A nanobody against an archaeal sigma factor region 4 domain

The surface covered by the nanobody combined greasy helical side chains, a few polar neighbours and a loop near the start of the chain. It belonged to an archaeal RNA polymerase sigma factor 70 region 4 type 2 domain-containing protein. All structures and binding effects here were computed, not measured, and may be mistaken.

Target: MKNNKKKEEYISIPSHVLKDRTLSVLEALVEYLKEKQNLTYHEISILINRDERNIWTVYSRAKKKRENARKRNKK

Starting nanobody: QVQLVESGGGLVRTGGSLRLSCAASGSTGGRSLMKWYRQAPGLQREWIATIVSSDGSSYASSVEGRFTGSRENEETVYLYLNNLEPEDTAVYYCEVFLLDNLKSYWGQGTQVTVSS

The two are predicted to dock like this:
Amino acid sequence: MKNNKKKEEYISIPSHVLKDRTLSVLEALVEYLKEKQNLTYHEISILINRDERNIWTVYSRAKKKRENARKRNKK
Amino acid sequence: QVQLVESGGGLVRTGGSLRLSCAASGSTGGRSLMKWYRQAPGLQREWIATIVSSDGSSYASSVEGRFTGSRENEETVYLYLNNLEPEDTAVYYCEVFLLDNLKSYWGQGTQVTVSS
Repeated sequence: MKNNKKKEEYISIPSHVLKDRTLSVLEALVEYLKEKQNLTYHEISILINRDERNIWTVYSRAKKKRENARKRNKK
Repeated sequence: QVQLVESGGGLVRTGGSLRLSCAASGSTGGRSLMKWYRQAPGLQREWIATIVSSDGSSYASSVEGRFTGSRENEETVYLYLNNLEPEDTAVYYCEVFLLDNLKSYWGQGTQVTVSS
């Protein structure tokens, strides 16, 4: 039996991550690539054709926004 | 529709060399990352290399110094396996991750068998 079960593997992005108004689209993309795809800053910089230091800054901003959002929901 | 074809596997003696290739069709025009993995019988699939368009390729510590990747063009990468050991015996897989749709595609794998 030719079991072509799923020769392709899809990596889904949870829709709420992209709809979360806490982050910009670029921040959400970089966060996803860094955390869910485990790419390095260098790999991300090559993939989306942006300077590696810019990628670091974007990710840092995303982390800070996530922290601030968590603090607002702390009670 | 992306299709990946790995090739170049085979039977080789300890200390030998092989060149694996991974060719993607239907994927051209977008940015991508191409990676190599392997899976020995009874073990989990192990990442071994990420091939980037230039000197930015990276390797797992288990193969660094012995395996070298190169990129011929946007659709084709190679993995040169040198100084092979029996523990390198595995099915070797190529993955392409496409930025355009944030999806990964996998080939069916190519068998590498290293004999004593």

Numbering is sequential along each chain, without an antibody scheme. Each round mutated the parent, meaning the best nanobody so far. Initially, the nanobody's CDR1 loop met the target through Arg31 and Leu33, CDR2 through Thr50 and Val52, and CDR3 through Phe97 and Leu99.

Round 1 combined p.Arg31Ser, p.Leu33Ser, p.Ser53Thr and p.Tyr105Asn, and predicted affinity fell. Arg31 had hydrogen-bonded to the backbone of target Ile46 and Leu47, while the nanobody's Leu33 lay against target Leu39, Glu43 and Leu47. The variant had no reliable pose, and no single mutation could be blamed.

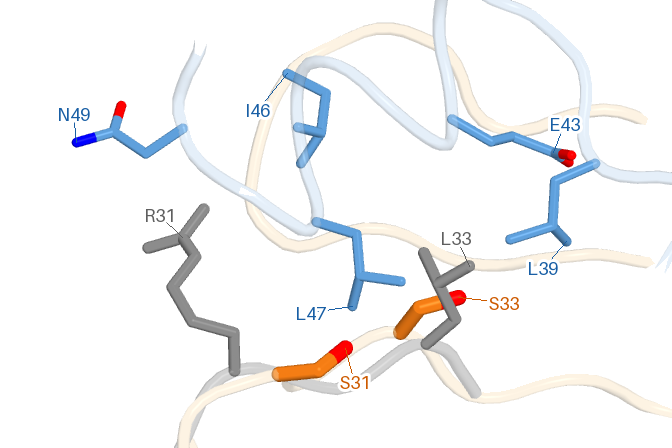
p.Arg31Ser and p.Leu33Ser overlaid on the parent's pose near target Leu39, Glu43, Ile46 and Leu47, with old side chains gray, new ones orange and target residues blue. Each close-up shows one of several predicted models, with close polar atoms joined by dashes; the discussion ignores those that don't recur across predictions.

With p.Arg31Ile, p.Lys35Gln, p.Ser58Lys and p.Phe97Tyr in round 2, the modelled interaction weakened and the pose became uncertain. Isoleucine lacks arginine's hydrogen-bonding side chain, and tyrosine added a hydroxyl to a ring that had rested on target Leu33, Gln37 and Leu47. Either might have hurt.

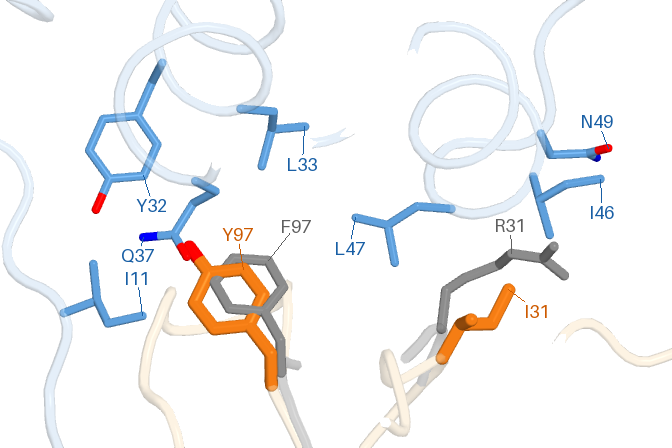
p.Phe97Tyr and p.Arg31Ile overlaid near target Leu33, Gln37, Ile46 and Leu47.

Round 3 tried p.Ser104Ala in CDR3, and predicted affinity dropped. Ser104 had made no lasting contact, so the contacts did not explain why the pose became unreliable.

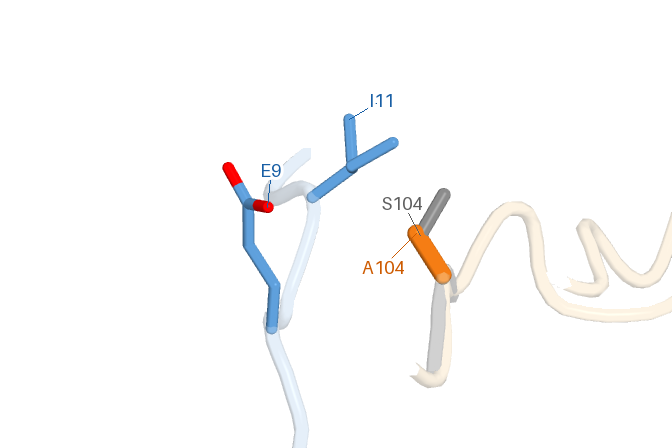
p.Ser104Ala overlaid near target Glu9 and Ile11.

Round 4 brought p.Thr50Ser, p.Ser53Lys, p.Leu99Ile and p.Tyr105Arg, giving a weaker modelled interaction. Thr50 had leaned on target Glu43, and Leu99 on target Leu47 and Ile48; the other two had no persistent partners. No dependable pose emerged.

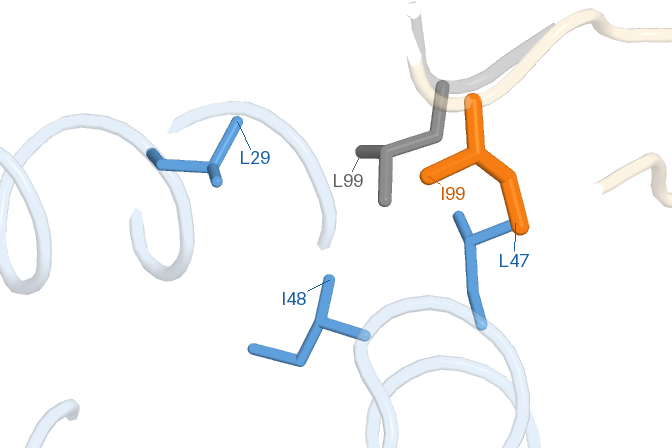
p.Leu99Ile overlaid near target Leu29, Leu47 and Ile48.

Alone in round 5, p.Leu99Ile lowered predicted affinity and left the pose in doubt. Isoleucine is as greasy as leucine but branches nearer the backbone, which may have fitted less well against target Leu47 and Ile48.

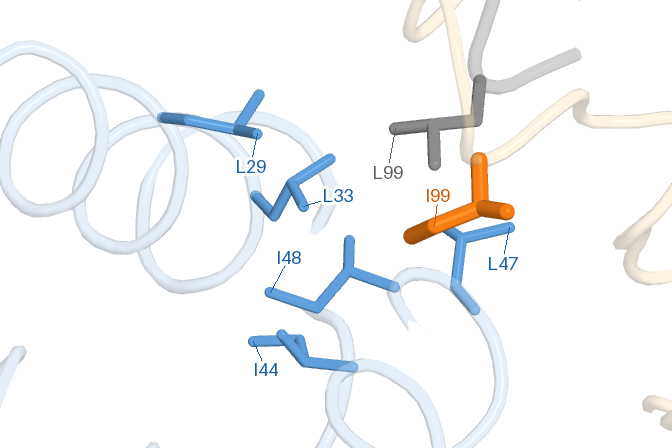
p.Leu99Ile overlaid near target Leu33, Ile44, Leu47 and Ile48.

Round 6 tested p.Arg31Lys, p.Leu99Asn, p.Leu102Arg and p.Ser104Ala, and the modelled interaction got weaker, without a trustworthy pose. Polar groups replaced Leu99 at its hydrophobic patch and Leu102, which had grazed target Ile11. That could have been costly, though p.Ser104Ala had already been unfavourable alone.

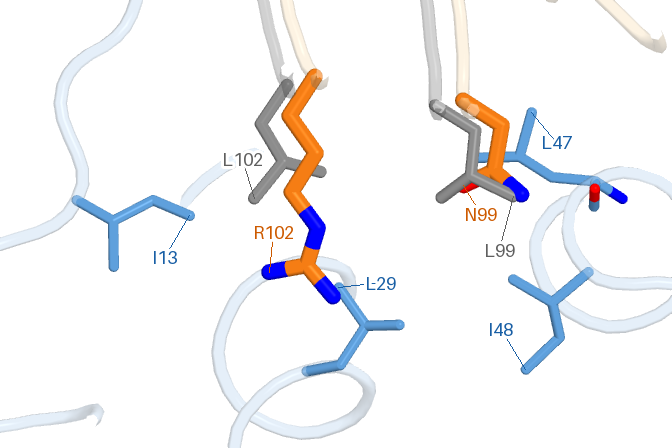
p.Leu99Asn and p.Leu102Arg overlaid near target Ile13, Leu29, Leu47 and Ile48.

After p.Arg31Met, p.Ser32Arg, p.Ser58Gly and p.Phe97Leu in round 7, predicted affinity declined. The set removed both Arg31's hydrogen-bonding group and Phe97's ring, each beside target Leu47, but the unsettled pose gave no way to separate the effects.

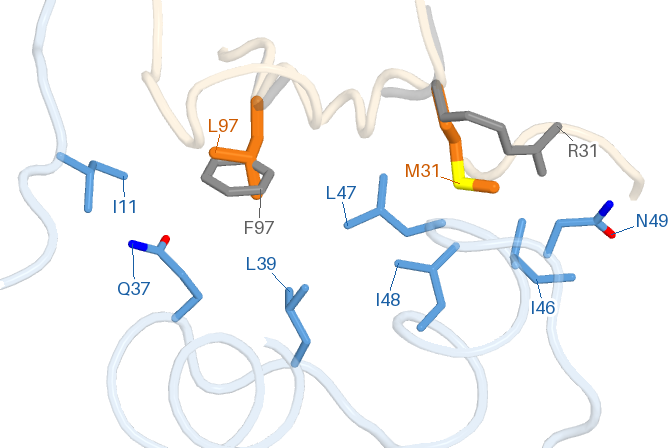
p.Arg31Met and p.Phe97Leu overlaid near target Gln37, Leu39, Ile46 and Leu47.

Round 8 made p.Leu102Tyr in CDR3, which weakened the modelled interaction. The leucine had only brushed target Ile11, and the tyrosine variant could not be placed reliably, leaving the cause unclear. None of these mutations was kept.

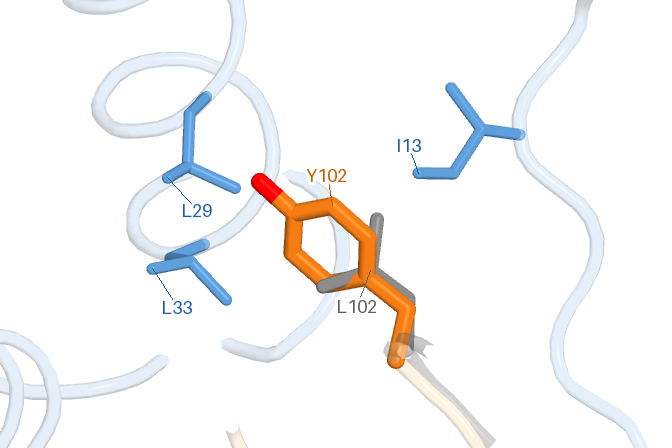
p.Leu102Tyr overlaid near target Ile13, Leu29 and Leu33.

Round 9 made p.Leu33Ala in CDR1, and predicted affinity rose sharply. Where the leucine had pressed on target Leu39, Glu43 and Leu47, alanine only skimmed Leu39 and Leu47. The pose shifted, however: the nanobody's Lys35 now hydrogen-bonded to the side chain and backbone of target Gln37, and its Val52 reached target Glu43. The leucine's bulk had probably obstructed this seating. Serine in round 1 was also small, but it was polar and came with other mutations. The alanine variant became the parent.

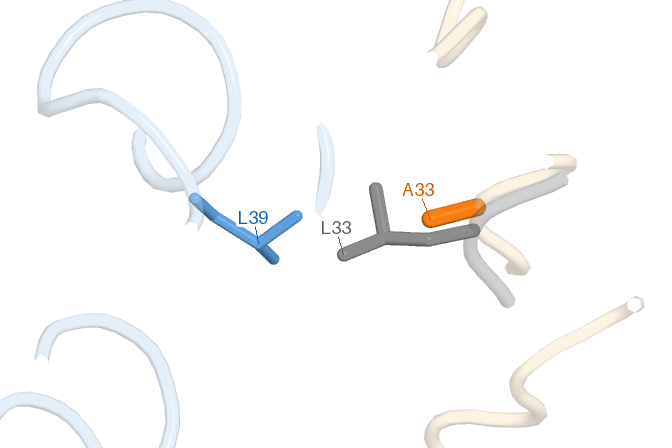
p.Leu33Ala beside target Leu39, with the old nanobody overlaid on the new pose.

In round 10, p.Lys35Tyr made the modelled interaction much weaker. The CDR1 lysine's hydrogen bonds to target Gln37 disappeared, and the tyrosine lay against target Glu52 and Arg53 in a different pose. A rigid ring apparently could not stand in for a flexible amine.

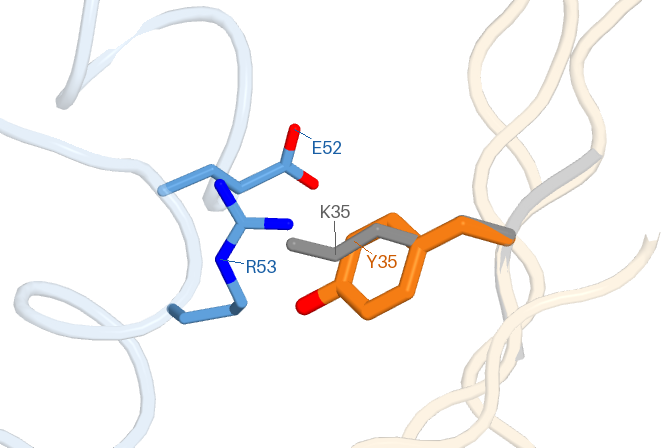
p.Lys35Tyr beside target Glu52 and Arg53, with the old nanobody overlaid on the new pose.

Round 11 introduced p.Leu102Phe, and the modelled interaction strengthened. In this parent, Leu102 rested on target Ser12, Ile13 and Pro14. Phenylalanine kept Ile13 and Pro14 and extended to Ile11, Val17, Leu29 and Tyr32, probably filling the hydrophobic hollow between loop and helices more completely. Round 8's tyrosine had differed in both its hydroxyl and its parent. Phe102 was carried forward.

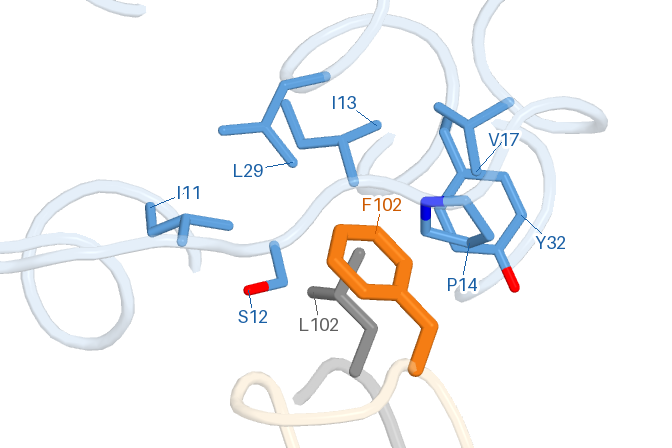
p.Leu102Phe among target Ile11, Ile13, Pro14, Val17, Leu29 and Tyr32.

With p.Phe97Ile in round 12, predicted affinity fell steeply. The ring had spanned target Tyr32, Leu33 and Gln37, whereas isoleucine reached only Gln37. The nanobody's Leu99 picked up target Leu33, and Phe102 gained target Ala28 and a backbone hydrogen bond to target Tyr32, but both lost target Ile11. The broad ring seemed to help organise CDR3.

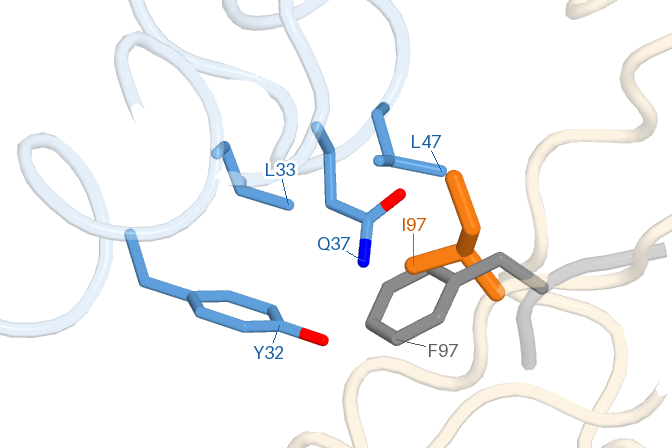
p.Phe97Ile near target Tyr32, Leu33, Gln37 and Leu47.

Round 13 combined p.Arg31Ile, p.Ser32Tyr, p.Val52Tyr and p.Leu99Trp, and the modelled interaction weakened greatly. All four original residues had touched target Leu47, Ser32 only lightly. Large aromatics may have crowded that spot, though no credible pose was available to check.

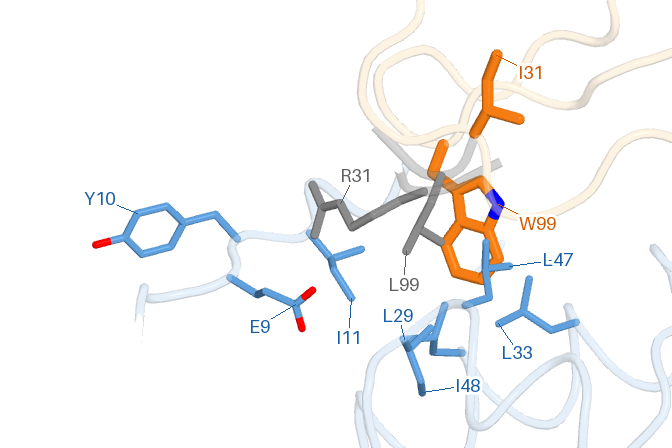
p.Leu99Trp and p.Arg31Ile overlaid near target Glu9, Ile11, Leu47 and Ile48.

Round 14's p.Arg31Trp, p.Ser58Ile, p.Phe102Arg and p.Ser104Arg brought a large fall in predicted affinity. The pose changed, leaving Trp31 and Arg104 without stable partners. Ile58 lay on target Glu43, Ile46 and Leu47 but lacked the serine's hydrogen bonds to Glu43. Arg102 merely grazed target Glu35, plausibly because a charge suited the hydrophobic hollow poorly.

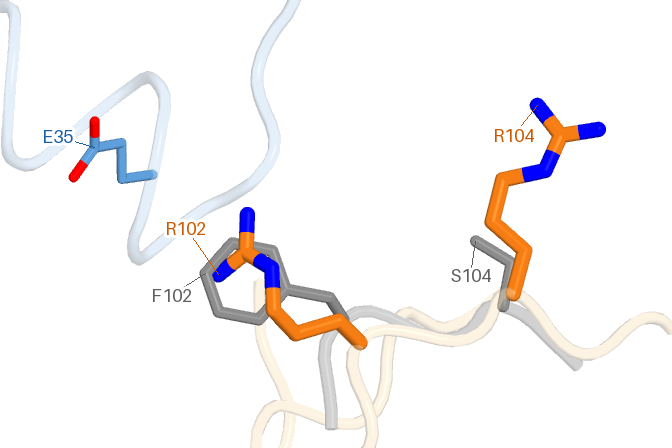
p.Phe102Arg and p.Ser104Arg with target Glu35, the old nanobody overlaid on the new pose.

In round 15, p.Val52Thr, p.Asp55Asn, p.Ser58Arg and p.Phe102Tyr left the modelled interaction far weaker and the pose unresolved. In CDR2, Val52 had covered target Glu43, Ile46 and Leu47, while Asp55 and Ser58 hydrogen-bonded to target His42 and Glu43 respectively. Disturbing these or adding a hydroxyl to the Phe102 ring could have been responsible.

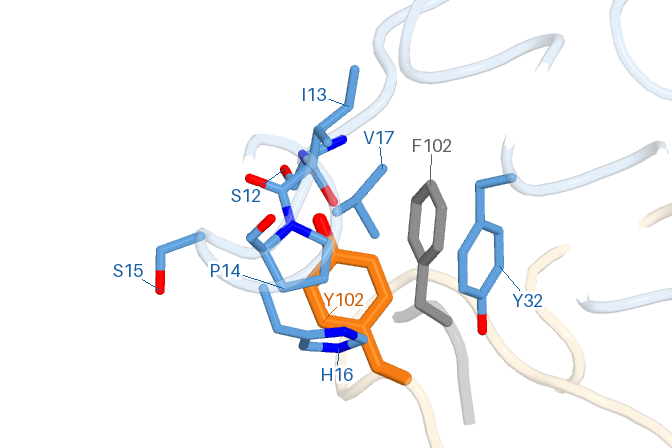
p.Phe102Tyr overlaid near target Ile13, Pro14, Val17 and Tyr32.

Round 16 tried p.Ser57Thr, p.Asp100Ala, p.Asn101Thr and p.Ser104Asn, and predicted affinity rose. Thr57 skimmed target Glu43 as before, and Thr101 newly brushed target Ser12. Ala100 made a backbone hydrogen bond to that serine, which the aspartate had only grazed, and Leu99 paired with it backbone to backbone while losing target Ile48. Asn104 turned a faint contact with target Gln37 into a hydrogen bond, as Lys35 lost its bond to that side chain. Ala33 settled on target Leu39, although framework Glu74 approached the like-charged target Glu9. Better hydrogen bonding by CDR3 may explain the gain, but no mutation was isolated. All four were kept.

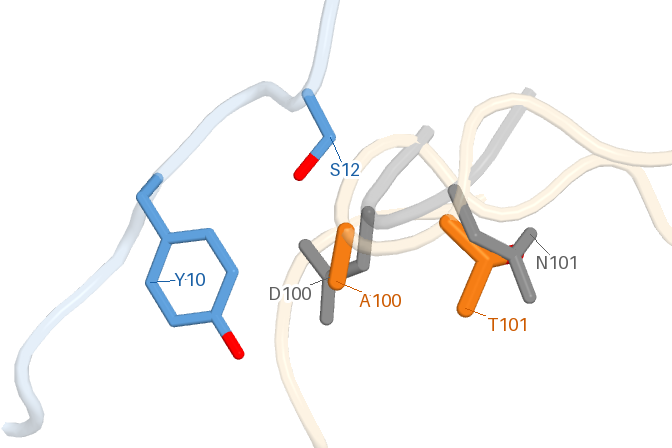
p.Asp100Ala and p.Asn101Thr near target Tyr10 and Ser12.

Round 17 made p.Gly29Ser in CDR1, and predicted affinity stayed about level. The glycine had faintly touched target Lys7 and the serine made no lasting contact, suggesting a peripheral position. The parent was retained.

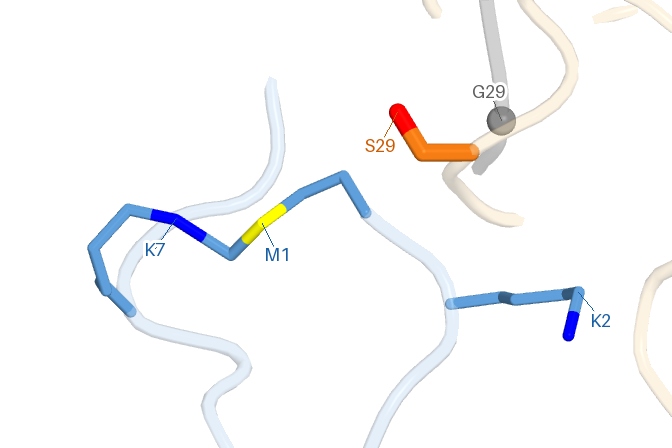
p.Gly29Ser near target Met1, Lys2 and Lys7.

The best design came from round 16, with a confidently modelled interface and far higher predicted affinity than the start. It carried p.Leu33Ala, p.Ser57Thr, p.Asp100Ala, p.Asn101Thr, p.Leu102Phe and p.Ser104Asn.

Final nanobody: QVQLVESGGGLVRTGGSLRLSCAASGSTGGRSAMKWYRQAPGLQREWIATIVSSDGTSYASSVEGRFTGSRENEETVYLYLNNLEPEDTAVYYCEVFLLATFKNYWGQGTQVTVSS

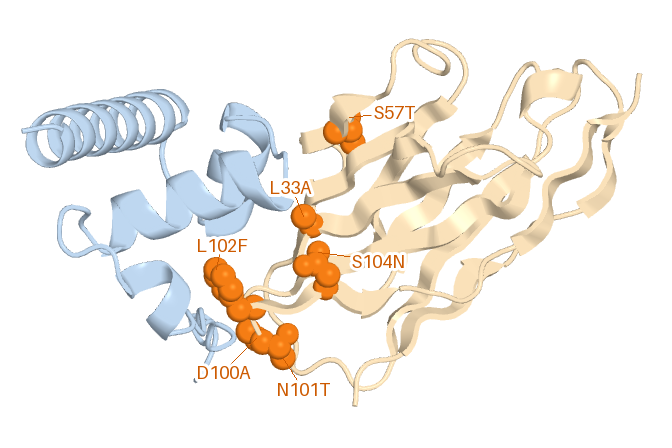
The final complex, with the target pale blue, the nanobody pale orange and side chains differing from the start as orange spheres.

For this target, the predictions favoured a hydrophobic CDR3: Phe97 against target Tyr32, Leu33 and Gln37, Leu99 against target Ile11 and Leu47, and Phe102 in the hollow around target Ile13, Pro14 and Leu29. They preferred a small alanine at nanobody position 33, over target Leu39, and Lys35 bonding to the backbone of target Gln37.

The best model also had Arg31 on target Ile46 and Leu47, Thr50, Val52 and Ser58 around target Glu43, Asn104 at target Gln37, and CDR3 backbone bonds to target Ser12. Salt bridges joined Arg31 to target Glu9 and Glu74 to target Lys7. None of these roles was tested alone in that model.

The predictions argued against isoleucine at nanobody positions 97 and 99, leucine at 33, tyrosine at 35 and alanine at 104. With less certainty, they also disfavoured polar or charged groups at 102 and added bulk around target Leu47.